# Editing a minibinder against Pleurotus ostreatus osmotin

A leucine flanked by glycines marks the binding site on osmotin, a thaumatin-like protein from Pleurotus ostreatus. Its loop lies near strands bearing phenylalanines and an isoleucine, and near the target's acidic C-terminal tail.

Target sequence: MQFSLKLLAIAFAIFPSALADRTFVININNDCPSDVPLFINAAFDSIIPRGAGVTKTFPENFSGLIYSTANGGLGTGRLVTSAGFHLEDDYYYILKDETHFNMGVTVSPQAAAANGFCPKLSCETADCTGVFPLSQQPLSFPPPGDSPPAPPLAECPGANSGFTVTFCPTQAFPPDADI

Starting minibinder, 65 residues: MKMSKEELKKKFEIMMDYFKKNNPELYKKLVMFYGNASSKPVDEEYLQEVVKDIKSIQLAYLKEQ

Nothing here was made or tested in a laboratory, so every structure and binding effect is a prediction. Each candidate was built from, and compared with, the best design so far, called the parent sequence. Edited positions always belong to the binder, which met the target mainly through its second and third helices.

## Candidate 1: F33W, A37F, S56A

In helix 2, Phe33 lay against the target's Asp35, Val36, Pro37 and Ile47, while Ala37 had no steady partner. Ser56, in helix 3, grazed the target's Phe44. The candidate was a better predicted binder and became the parent sequence.

Trp33 kept the old contacts, reached the target's Ala70 and hydrogen-bonded to the backbone of Asp35. Its own backbone bonded to the target's Asn71 and Gly72. Tryptophan offers a wider ring and an NH donor that phenylalanine lacks, making it the likeliest contributor, since the other edits added no contacts.

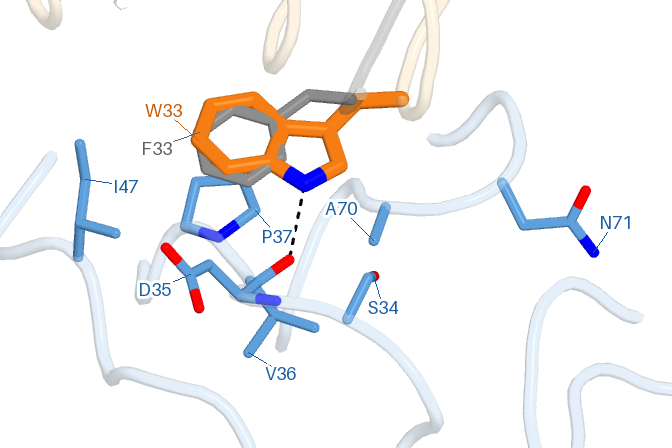
F33W beside target Asp35, Val36, Pro37, Ile47 and Ala70, with the old side chain gray, the new one orange and target residues blue. In every panel, a dashed line is a polar contact in that particular model; only those that persist from model to model count as bonds in the text.

## Candidate 2: S39N, Y46S

Ser39 had no lasting target contact, whereas Tyr46, in helix 3, rested on the target's Leu74 and Leu79. This pair was expected to hurt binding badly and was dropped. No reliable bound structure emerged. Serine is probably too small and polar to cover those leucines, though S39N may have shared the blame.

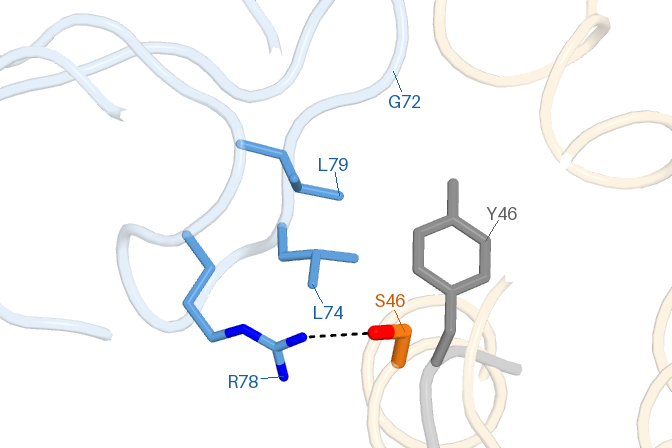
Y46S near target Leu74, Arg78 and Leu79.

## Candidate 3: N23E, A60G

Asn23 sat in a loop without a target partner, and Ala60, in helix 3, pressed against the target's Phe44. Together the edits were expected to help, and both were kept.

Glu23 made no contact, and Gly60 only brushed Phe44. However, binder Ile57 gained the target's Pro37 and Phe39, and binder Tyr61 reached its Ile47. Removing a methyl group may have let the helix settle against the strands.

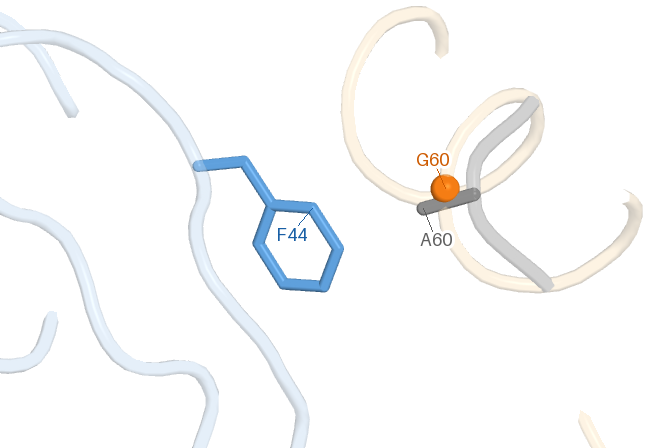
A60G beside target Phe44.

## Candidate 4: D53M, I57V, Y61S

These edits ran along helix 3. Asp53 touched the target's Phe39 and hydrogen-bonded to its Gly75 backbone. Ile57 covered the target's Pro37, Phe39 and Phe44, and Tyr61 met its Ile47.

The result was a far poorer predicted binder, with no dependable placement on the target, and it was discarded. Methionine is ill suited to replace that hydrogen bond, while valine and serine offer less surface for packing. Any of these could have mattered.

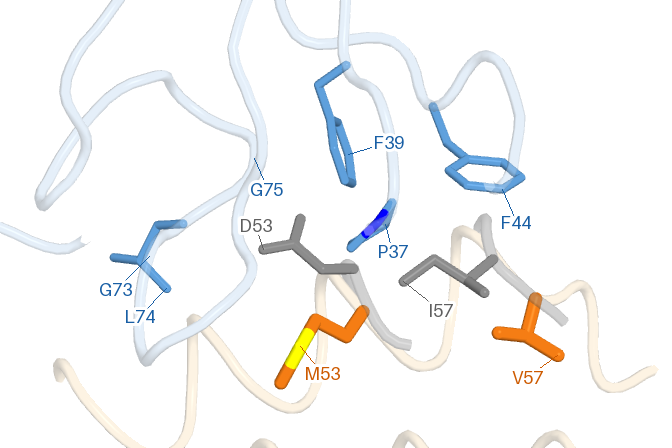
D53M and I57V laid onto the parent's pose, near target Pro37, Phe39, Phe44 and Gly75.

## Candidate 5: W33V, Y34Q, Y46D

Trp33 spanned the target's Asp35 to Pro37, Ile47 and Ala70. Tyr34 touched and hydrogen-bonded to the target's Thr69, and Tyr46 covered its Leu74 and Leu79.

Predicted binding fell sharply, so the parent sequence stayed. The complex was too uncertain to read contacts from. Stripping aromatic rings from both helices plausibly removed much of the buried surface, and aspartate is a poor neighbor for leucines.

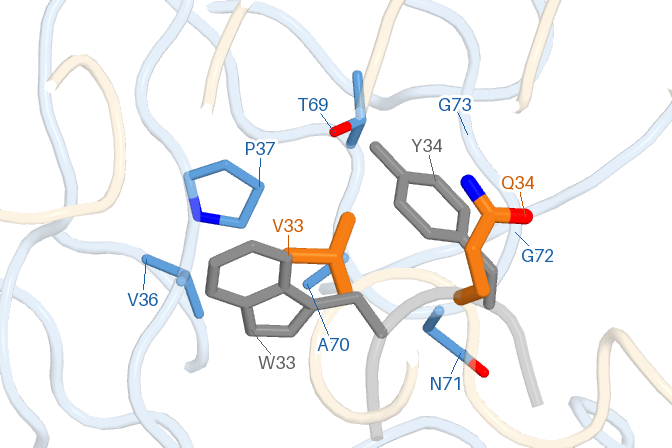
W33V and Y34Q laid onto the parent's pose, near target Val36, Pro37, Thr69 and Ala70.

## Candidate 6: K55T, A56S

In helix 3, Lys55 had no steady contact and Ala56 skimmed the target's Phe44. The edits were expected to make little difference and were not kept.

Thr55 and Ser56 behaved like their predecessors. Elsewhere, binder Glu49 gained a hydrogen bond to the target's Thr76, while binder Ile57 lost its contact with Pro37. Because serine returned without evident cost, S56A had probably contributed little to the first candidate.

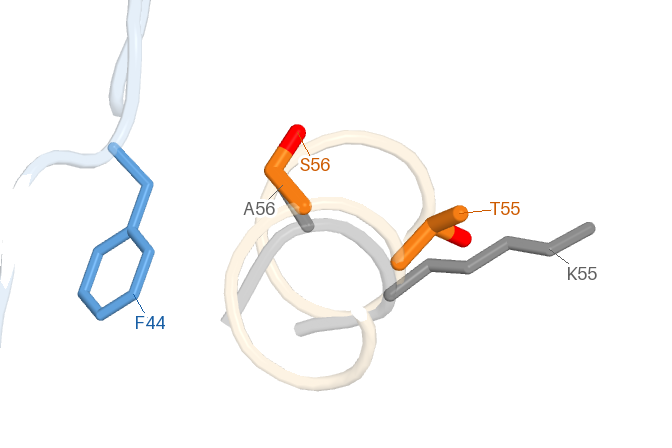
A56S and K55T, with target Phe44.

## Candidate 7: K29L, N36K, P41D

Lys29, in helix 2, formed a salt bridge with the target's Asp35. Asn36 had no steady partner, and the loop residue Pro41 lightly touched the target's Ile179. A better predicted binder resulted, and all three edits were carried forward.

Leu29 lay against Asp35, Lys36 formed a salt bridge with the target's Asp176, and Asp41 made no contact. Binder Phe37 now packed against the target's Gly72, His100 and Ile179. Closer engagement of the tail may explain the gain, but no single edit could be credited.

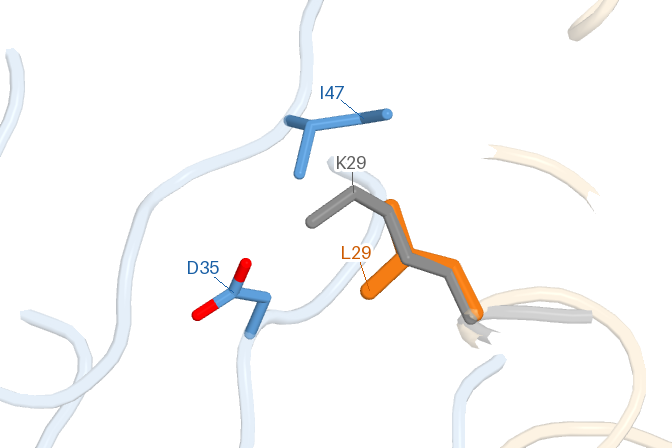
K29L beside target Asp35 and Ile47.

## Candidate 8: L29I, F37N, K40W, Y61E

Leu29 touched the target's Asp35, and Phe37 lay among its Asn71, Gly72, His100 and Ile179. The loop residue Lys40 grazed the target's Ala177, while Tyr61 rested on its Ile47.

This set was expected to hurt severely and was rejected. No trustworthy pose remained. Polar replacements for Phe37 and Tyr61 likely weakened packing at both ends of the interface, and Trp40 removed a positive charge near the acidic tail.

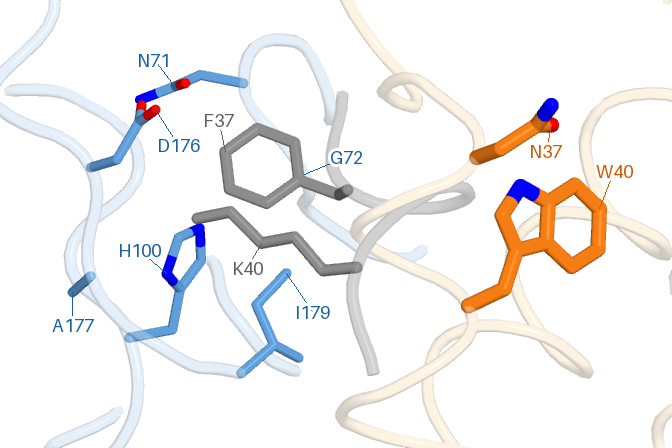
F37N and K40W laid onto the parent's pose, near target Asn71, Gly72, His100, Ala177 and Ile179.

## Candidate 9: Y18E, S39N, E49D

Neither Tyr18, in helix 1, nor Ser39 held a target contact. Glu49, in helix 3, leaned on the target's Leu74. The candidate was a poorer predicted binder and was set aside.

Asp49 kept Leu74 and added a salt bridge to the target's Arg78, while Glu18 and Asn39 made no contacts. The interface did not explain the decline. Y18E or S39N may have disturbed the binder's own fold.

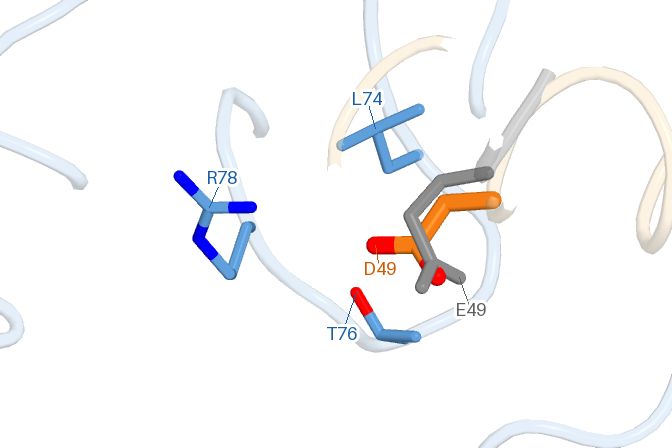
E49D near target Leu74, Thr76 and Arg78.

## Candidate 10: Q48E, E64A

Gln48 and Glu64 both lay in helix 3 without steady target contacts. Changing them was expected to help, and the candidate became the parent sequence. Neither new residue engaged the target, so contacts offered no explanation. Better helix stability or charge placement was one possibility.

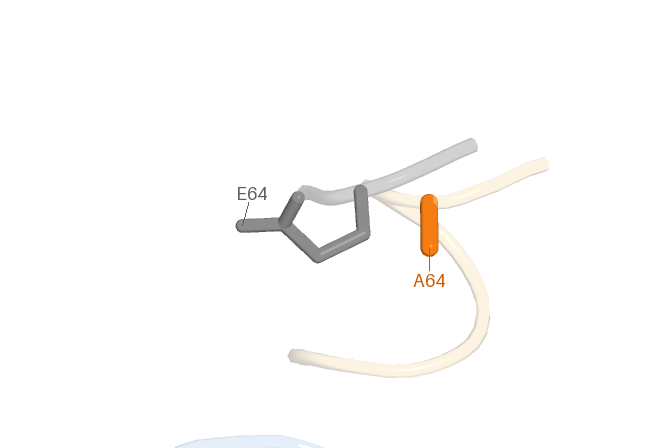
E64A, with no target residue close enough to be drawn.

## Candidate 11: L29Y, K36R, F37Y

Along helix 2, Leu29 touched the target's Asp35, and Lys36 by now only brushed its Asn71. Phe37 packed against the target's Asn71, Gly72, His100 and Ile179. The edits gave a much poorer predicted binder and were not retained.

Tyr29 hydrogen-bonded to Asp35 and reached the target's Ile47, while Arg36 touched Gly72 and formed a salt bridge with Asp176. Tyr37 bonded to the Gly72 backbone but lost phenylalanine's packing, and binder Ile57 lost the target's Pro37. The new polar bonds apparently failed to repay that loss, perhaps because the hydroxyl displaced ring 37.

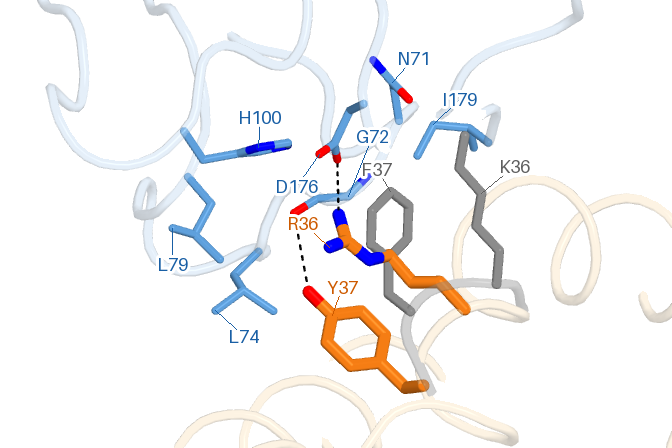
F37Y and K36R, with the old binder laid onto the new pose, near target Asn71, Gly72, His100, Asp176 and Ile179.

## Candidate 12: V31E, M32L, S38V, E49D

In helix 2, Val31 and Ser38 had no steady partners, and Met32 rested on the target's Ser34. Glu49 touched the target's Leu74. The combination was expected to help, and all four edits were adopted.

Asp49 kept Leu74 and again paired with the target's Arg78. Leu32 only grazed Ser34, and Glu31 and Val38 made no contacts. Binder Leu29 gained the target's Ile47, although Trp33 and Tyr46 lost hydrogen bonds to the target's backbone around Gly72. The shorter acid seemed well placed for Arg78, but the same bridge had appeared in the poorer candidate 9, so the accompanying edits evidently mattered.

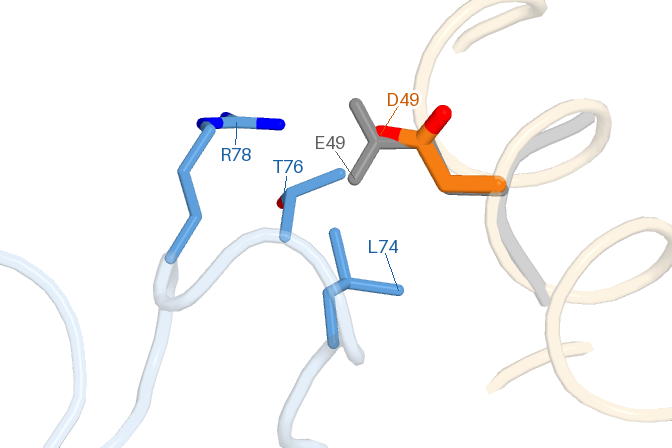
E49D beside target Leu74, Thr76 and Arg78.

## Candidate 13: K36S, F37A, G60A

Lys36 had no steady partner in this parent. Phe37 covered the target's Asn71, Gly72, Ala177 and Ile179, and Gly60 skimmed its Phe44. These edits were expected to hurt greatly and were discarded.

Ser36 and Ala37 made no contacts, while Ala60 packed against Phe44 again. Binder Leu29, Lys40 and Ile57 lost their respective contacts with the target's Ile47, Asp178 and Phe39. Losing the ring probably loosened the hold on the tail. The restored methyl may also have lifted helix 3, reversing the change seen in candidate 3.

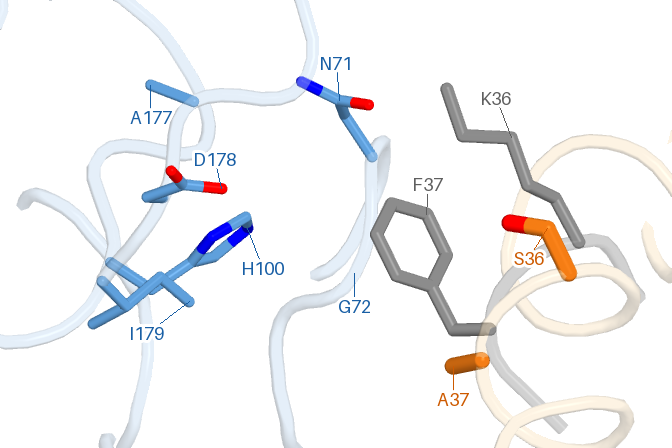
F37A and K36S near target Asn71, Gly72, Ala177, Asp178 and Ile179.

## Candidate 14: F37M, Y46L, V50S, D53N

Phe37 lay between the target's glycine-rich loop and tail, and Tyr46 covered its Leu74, Leu79 and Ile179. Val50 brushed Leu74, while Asp53 met the target's Phe39 and Gly75 backbone.

The parent sequence survived, as this was a far poorer predicted binder with no convincing pose. Methionine and leucine are hydrophobic but may not substitute for flat rings here. The edits at 50 and 53 could also have contributed.

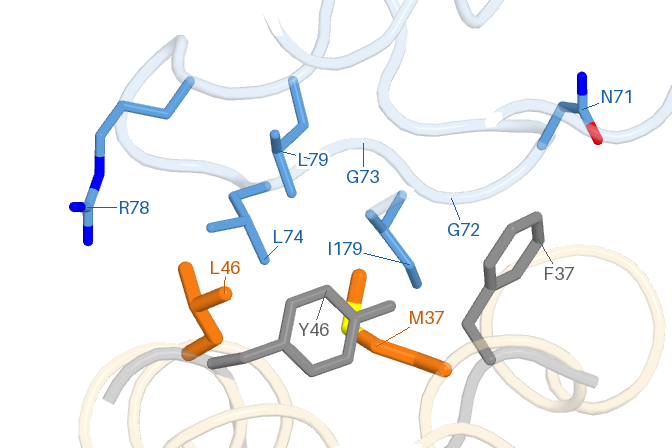
F37M and Y46L near target Asn71, Gly72, Leu74, Leu79 and Ile179.

## Candidate 15: Y46R, D53T

Tyr46 packed against the target's Leu74, Leu79 and Ile179, and Asp53 touched its Phe39 and bonded to its Gly75 backbone. The pair was expected to hurt and was left behind.

Arg46 retained only Leu79. Thr53 preserved aspartate's contacts and added the target's Thr69 and Leu74. Binder Trp33 and Tyr34 gained contacts with that loop, but Phe37 lost the target's Ala177 and Lys40 lost its bridge to Asp178. Arginine was the likelier culprit, covering less of the hydrophobic patch and bringing positive charge near the target's Arg78.

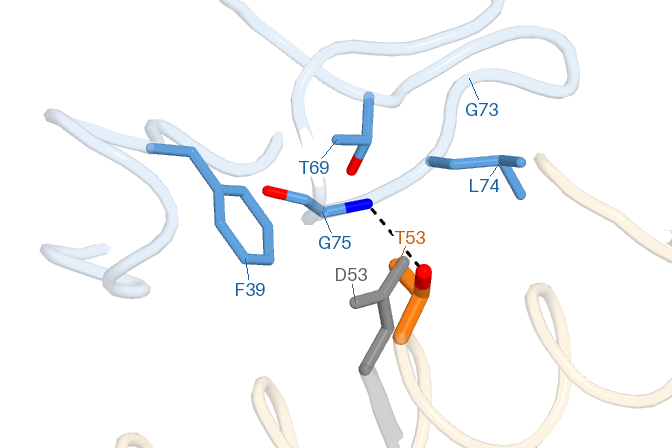
D53T beside target Phe39, Thr69, Leu74 and Gly75.

## Candidate 16: K9L, K21E

Both lysines sat in helix 1 without steady target contacts. Predicted binding was essentially unchanged, and the parent sequence stood.

Neither replacement engaged the target. Binder Trp33 regained a backbone bond to the target's Gly72, while Leu29 lost the target's Ile47 and Lys40 lost Asp178. Those contacts therefore seemed to vary without much consequence.

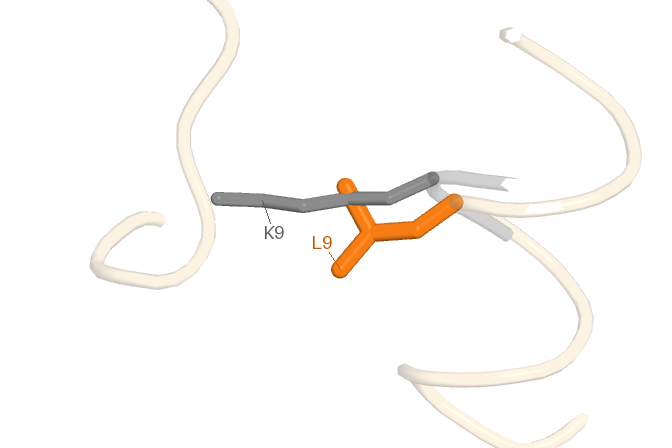
K9L, with no target residue close enough to be drawn.

## The final design

Candidate 12 was the best overall, a far better predicted binder than the starting design, with a confidently modelled interface.

Final sequence: MKMSKEELKKKFEIMMDYFKKNEPELYKLLELWYGKFVSKDVDEEYLEDVVKDIKAIQLGYLKAQ

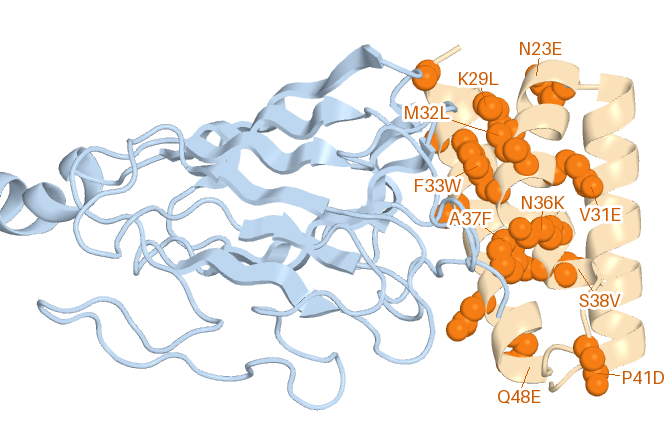
The final complex, with the target pale blue, the binder pale orange and side chains that differ from the start as orange spheres.

## What this target wants from a binder

The predictions favor aromatic rings at three binder positions. Trp33 covered the target's Val36, Pro37, Ile47 and Ala70 while bonding to its Asp35 backbone. Phe37 linked the target's Asn71 and Gly72 with its tail, and Tyr46 covered its Leu74, Leu79 and Ile179.

Around these, they favor hydrophobic packing from binder Leu29 and Tyr61 on the target's Ile47, and from Ile57 on its Phe39 and Phe44, with glycine at 60 apparently leaving room. Polar support came from binder Tyr34 bonding to the target's Thr69, and from a small polar residue at 53 bonding to its Gly75 backbone. Binder Asp49 and Lys40 complemented the target's Arg78 and Asp178, though neither bridge reliably tracked the outcome.

The predictions disfavor giving up ring packing for smaller side chains or extra polar bonds. Every candidate that replaced Trp33, Phe37 or Tyr46 was a poorer predicted binder, even with tyrosine at 37. Since edits always came in groups, these preferences remain inferences.